# Substitutions in a minibinder against nuclear receptor 2C2-associated protein

The target is nuclear receptor 2C2-associated protein from Mytilus, or possibly one domain of it: MRKITNKNSKIRVSSVLNRDTKQFGKKYLVDEEDDTCWNSDQGSPQWIAVEFDEEELITEIRIKFQGGFAGRECWAERLDTSEKIIEFYPDDVNSLQSFKLDKPHHVKKIKVIFNNSTDFFGRITIYQFDILGEG

The starting design is a 90-residue minibinder: MRKKVRKALKIFEKGAKDPNYNVEGAIKILEDLIKNKEKYGKTKFGKHFFRQENSFKDSIEEYRNSPNDVEFQKRLLEHMAKVLRHLLEK

A model of the two together, with the target as the first chain:
Amino acid sequence: MRKITNKNSKIRVSSVLNRDTKQFGKKYLVDEEDDTCWNSDQGSPQWIAVEFDEEELITEIRIKFQGGFAGRECWAERLDTSEKIIEFYPDDVNSLQSFKLDKPHHVKKIKVIFNNSTDFFGRITIYQFDILGEG
Amino acid sequence: MRKKVRKALKIFEKGAKDPNYNVEGAIKILEDLIKNKEKYGKTKFGKHFFRQENSFKDSIEEYRNSPNDVEFQKRLLEHMAKVLRHLLEK
Repeated sequence: MRKITNKNSKIRVSSVLNRDTKQFGKKYLVDEEDDTCWNSDQGSPQWIAVEFDEEELITEIRIKFQGGFAGRECWAERLDTSEKIIEFYPDDVNSLQSFKLDKPHHVKKIKVIFNNSTDFFGRITIYQFDILGEG
Repeated sequence: MRKKVRKALKIFEKGAKDPNYNVEGAIKILEDLIKNKEKYGKTKFGKHFFRQENSFKDSIEEYRNSPNDVEFQKRLLEHMAKVLRHLLEK
């Protein structure tokens, strides 16, 4: 098992708070810094999309939210087919959480959807976003 | 700055349990911190707090705009307390 996502990963996000990518942009999802984060803008749903260079065999998603701004009803899907590969329900806490797939999935493009948030206004704050797999 | 945030947290917690408890002291603490962002914003804790500045502003606005909706105000106070509690854990 290895971390597939890294600083060079092709990542898109649904929104960035105040469009301020310098302060809250997608790069902070994978920069391995404890005190930087992606902050979405208000509204639901919010999402992260990742395209790998090659098809990967993924097994697990790890997310570190800011408590108070966590996803509630979440899923990940293959971007090309919209096939759901996992549904998950994070705890509203600061700690790194692990969401294991029921079986490995071959994926080149994945979208992780936070359908709603523990924040009244729909905001999501994520300090760390890892996709793990076999290889 | 943590001491001020802890004081605001305690006030929001009391307000969430007692609709007659005056929470303006906590709201003023948050507003003062936001007004003085340059003073407080360079520490690790300050950075975490100010990333959520708009959520605090929106919650305060909704609280003040809903004086007759006791249950909604309670949920707003509970959420603000939850956010402050998680920030203080960092």

The site consists mostly of target loops. It offers aromatic surfaces at F69, F120, F121 and Y127, exposed backbone at G67 and G68, and charges at D34, D35, D92, D119 and R123. The binder meets it with helices 4 and 5.

All structures and binding effects described here are computed predictions, not measurements. Each variant is made from and compared with the incumbent, the best design so far, and its substitutions are carried forward only where stated.

(1) With V83N, the binder's predicted hold on the target loosens greatly. Both side chains reach from helix 5 to target F69, so the likely cost is that of placing a polar amide against an aromatic ring that valine suits.

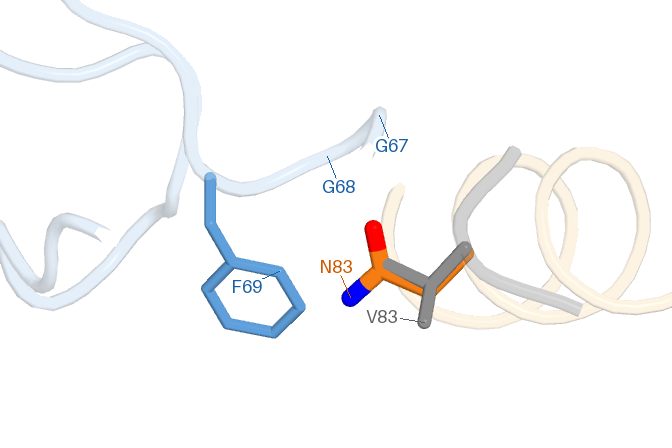
V83N beside target G67, G68 and F69, with the old side chain gray, the new one orange and target residues blue. Only one of the repeated predictions is pictured each time, with dashes for its possible hydrogen bonds; a bond that most other predictions lack is treated as absent in the text.

(2) The predicted affinity of the K90L variant comes out about even with the incumbent's. The terminal leucine keeps lysine's contact with target Y127 and adds target N94, suggesting that a charge here is dispensable.

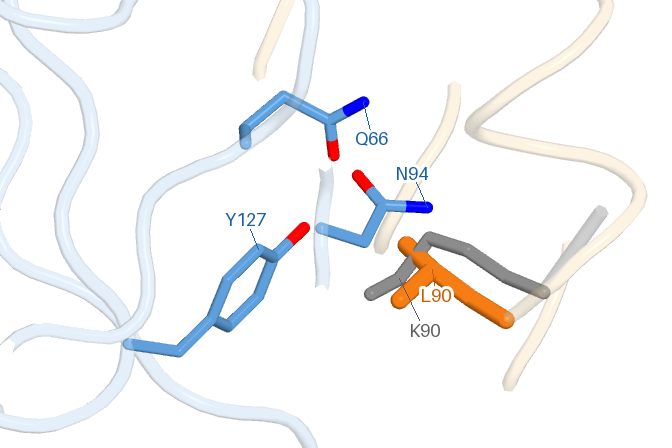
K90L beside target Q66, N94 and Y127.

(3) For H48V with S55M, the computed change in binding is a large decrease. Valine still touches target D35 but loses histidine's contact and hydrogen bond with target Y127. Methionine adds bulk against target F69 and R123. Either helix 4 substitution could be responsible.

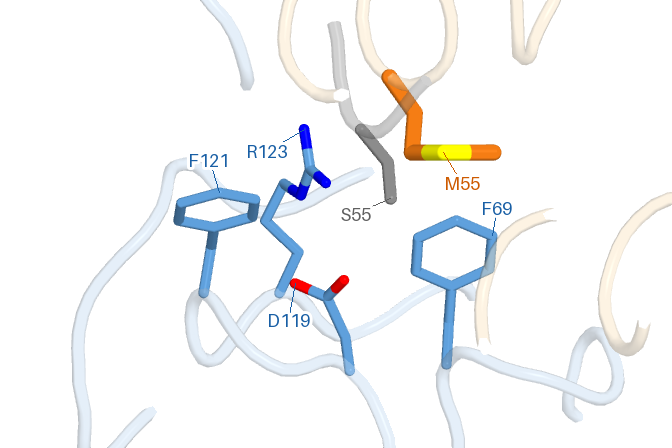
S55M beside target F69, D119, F121 and R123.

(4) Modelling suggests that D58S with R75L greatly hinders recognition of the target. Serine stays against target F121 but gives up the salt bridge to target R123, while leucine preserves contact with target F120. The lost charge pair is a plausible cause, though the two effects cannot be separated.

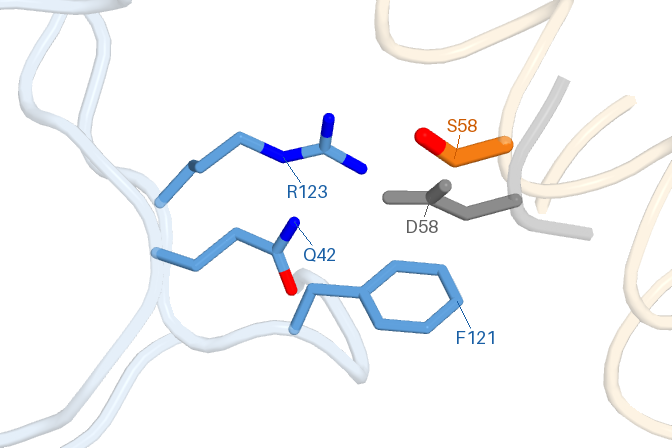
D58S beside target Q42, F121 and R123.

(5) With H86N, the modelled hold loosens. Histidine lies against target G67, V93 and N94 and hydrogen-bonds to the backbone of D92. Asparagine gains a bond to N94 but loses V93 and the D92 bond, apparently covering too little of this patch.

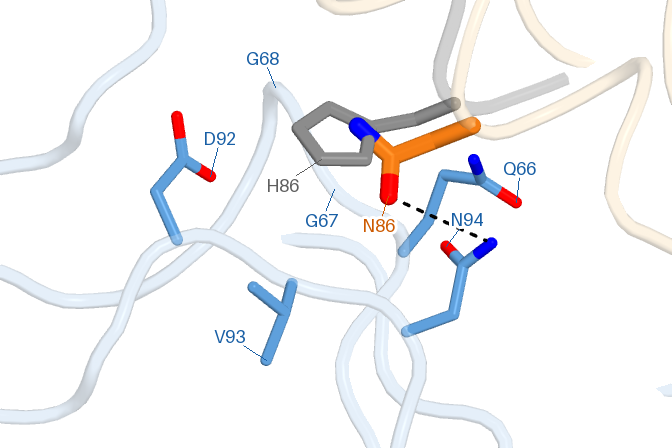
H86N beside target G67, D92, V93 and N94.

(6) The S59I variant comes out roughly level in predicted affinity. Isoleucine, like serine, only grazes target F121, so its added hydrocarbon seems to find little use.

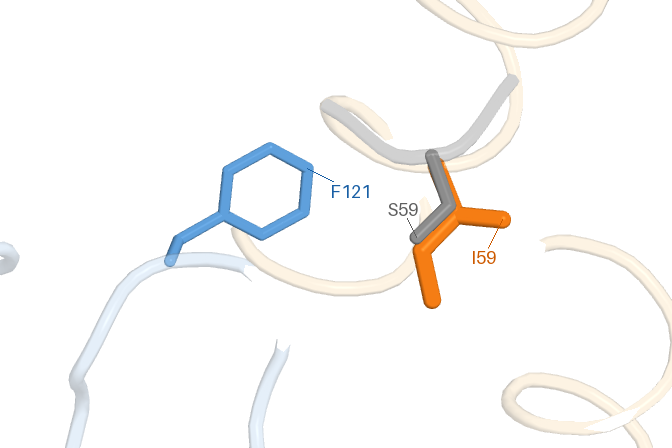
S59I beside target F121.

(7) For H86F, the computed change in binding is an increase. Phenylalanine gives up the hydrogen bond to the backbone of target D92 but rests against target G67, D92, V93 and N94, keeping its own backbone bond to N94. Broad coverage by a ring appears to matter more than side-chain hydrogen bonding. H86F is carried forward.

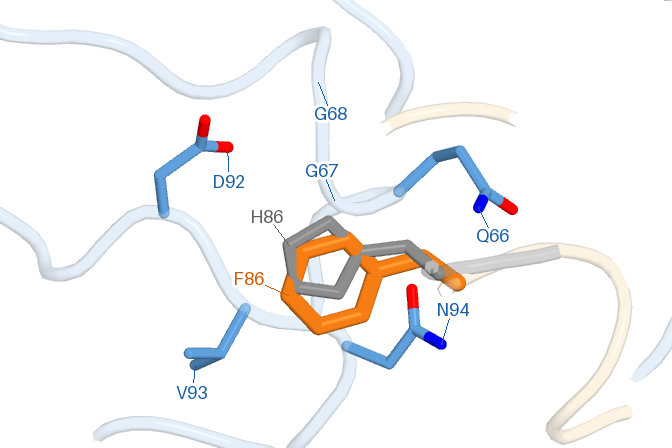
H86F beside target G67, D92, V93 and N94.

(8) Modelling suggests that L76Y has little effect on recognition. Tyrosine extends leucine's contact from target F120 to F121, but binder F72 loses touch with F120, perhaps offsetting the gain.

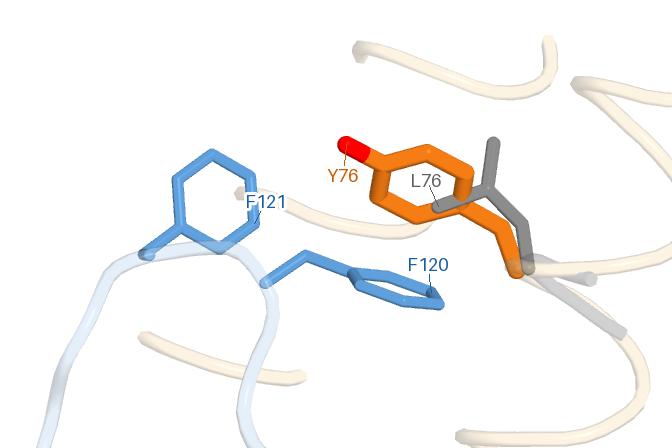
L76Y beside target F120 and F121.

(9) With R75S, the predicted hold loosens sharply. Arginine lies against target F120, and serine may be too small to replace it. The variant yields no reliable bound structure, however, so its contacts cannot confirm this.

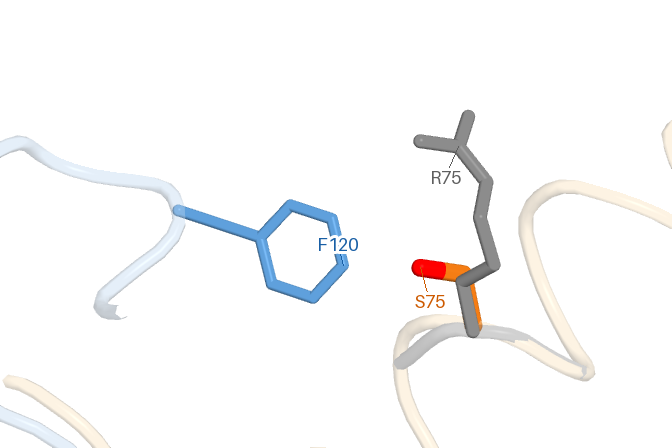
R75S, laid onto the earlier design's pose, beside target F120.

(10) The predicted affinity of the S59Y variant comes out ahead. Where serine scarcely reaches target F121, tyrosine lies against it and hydrogen-bonds to target D119. A long ring with a polar tip seems well matched to this aromatic and acidic loop. S59Y joins H86F in the incumbent.

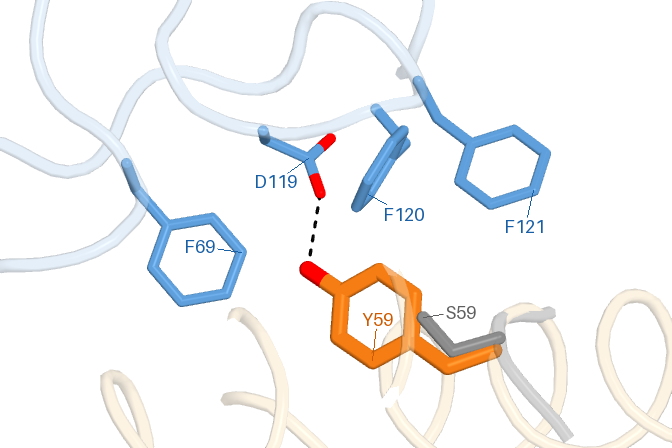
S59Y beside target F69, D119, F120 and F121.

(11) For L76F with K90R, computed binding is essentially unchanged. Phenylalanine meets target F120 as leucine does. Arginine keeps target Y127 and adds hydrogen bonds to target Q66, N94 and the F65 backbone, but approaches the like charge of target K64, which may cancel their benefit.

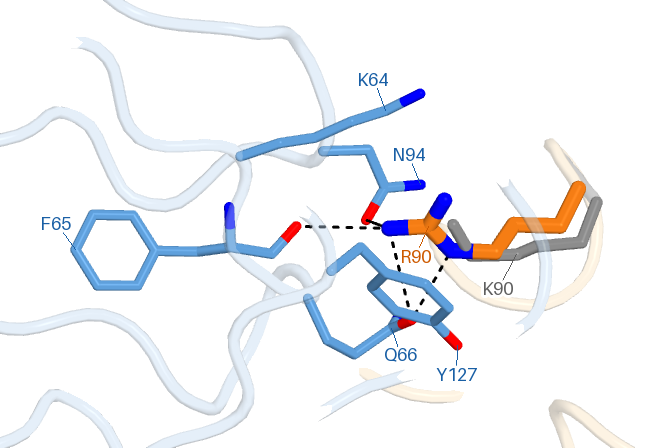
K90R beside target K64, F65, Q66, N94 and Y127.

(12) Modelling suggests that R75K leaves recognition much as it is. Lysine retains the contact with target F120, presumably offering a hydrocarbon stem similar to arginine's.

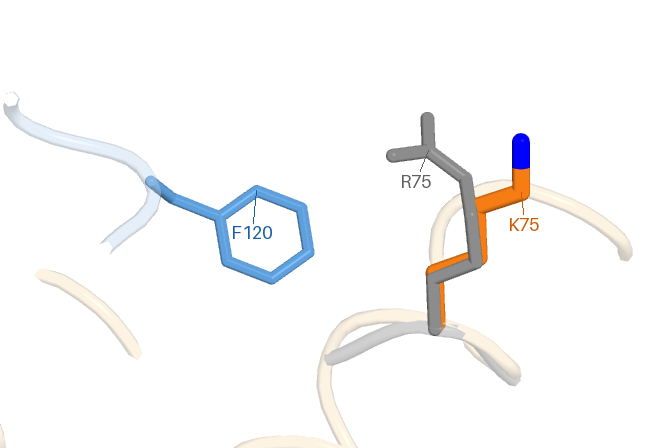
R75K beside target F120.

(13) With R75T, the predicted hold is about the same. Threonine also touches target F120, so neither length nor charge appears essential. Its methyl group may supply what serine lacks, although serine was tried before binder Y59 was present.

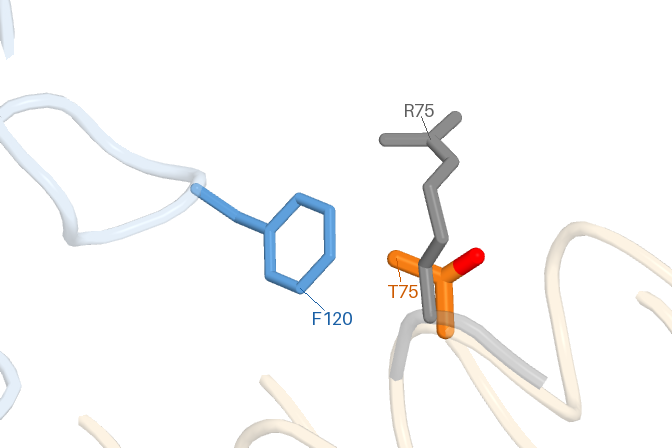
R75T beside target F120.

(14) The Y59H variant comes out behind the incumbent in predicted affinity. Histidine keeps a ring against target F121 but loses the hydrogen bond to target D119, suggesting that tyrosine's reach and hydroxyl contribute to its advantage.

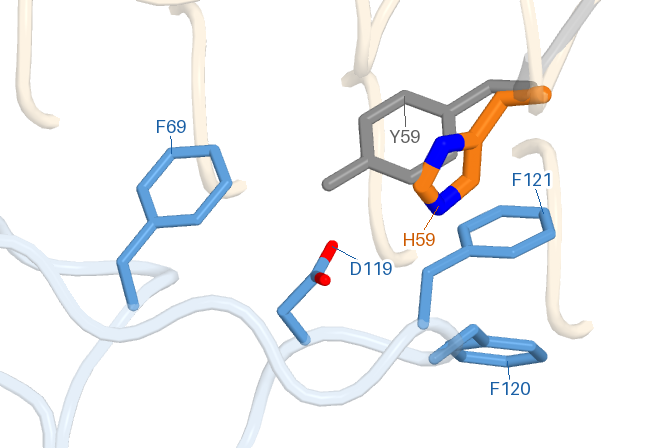
Y59H beside target F69, D119, F120 and F121.

(15) For R51A with F72K, computed binding increases. Alanine keeps the backbone hydrogen bond to target N39 but sheds arginine's contacts with target F24, C37 and the D35 backbone. Lysine, like phenylalanine, touches target F120. Elsewhere, binder K44 and K47 gain salt bridges to target D34 and D35, and binder H79 bonds to target D119. These indirect gains may explain the result, but neither substitution can be credited alone. Both are carried forward.

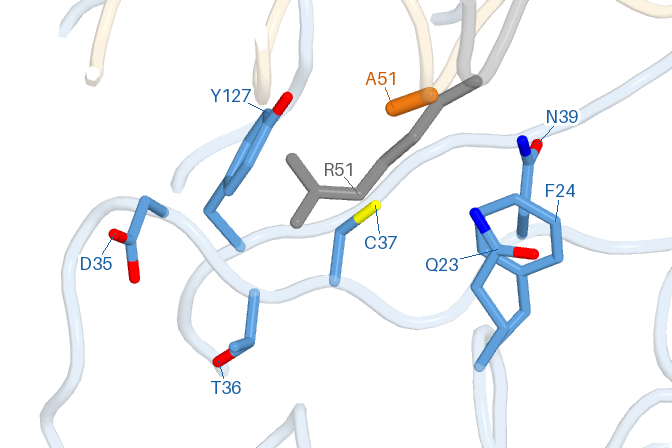
R51A beside target F24, D35, C37 and N39.

(16) Modelling suggests that H79Q hardly affects recognition. Glutamine keeps the hydrogen bond to target D119 and adds one to the backbone of target G68, while losing contact with target F120, apparently an even exchange.

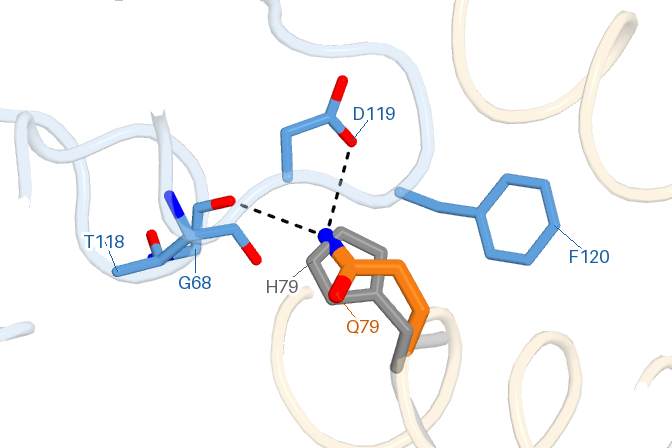
H79Q beside target G68, T118, D119 and F120.

(17) With S55R, the modelled hold loosens greatly. Serine sits against target F69 and hydrogen-bonds to target R123. Arginine makes new bonds to target N39, T125 and the S40 backbone, but brings a positive charge next to R123, and binder H79 loses target D119. Repulsion and crowding probably outweigh the added bonds.

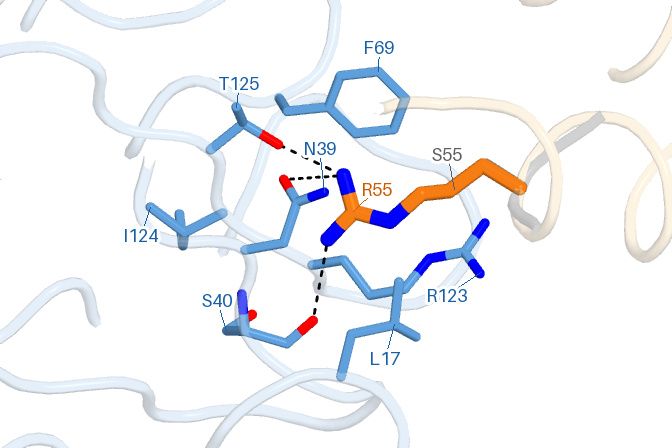
S55R beside target N39, S40, F69, R123 and T125.

The best design overall is variant 15, which carries R51A, S59Y, F72K and H86F and is predicted to bind far better than the start: MRKKVRKALKIFEKGAKDPNYNVEGAIKILEDLIKNKEKYGKTKFGKHFFAQENSFKDYIEEYRNSPNDVEKQKRLLEHMAKVLRFLLEK

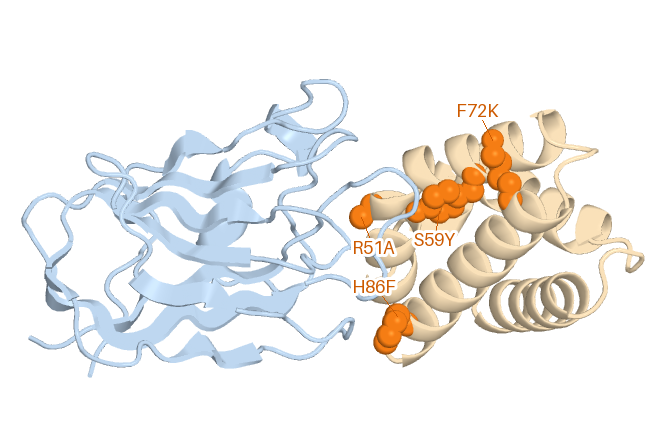
The final complex, with the target pale blue, the binder pale orange and the side chains that differ from the start as orange spheres.

Against this target, the predictions favor two aromatic anchors on the binder: phenylalanine at 86, covering target G67 and D92 to N94, and tyrosine at 59, reaching both target F121 and D119. Around target F69, they favor a nonpolar valine at binder position 83 and a small serine at 55. They also support keeping binder H48 against target Y127 and binder D58 against target R123, and combining binder A51 with K72, although this evidence comes only from paired substitutions.

Binder positions 76, 79 and 90 tolerate the replacements tried, and 75 accepts arginine, lysine or threonine against target F120. The predictions disfavor asparagine at 83 or 86, histidine in place of tyrosine at 59, serine at 75, and a bulky positive side chain at 55, even one that adds hydrogen bonds.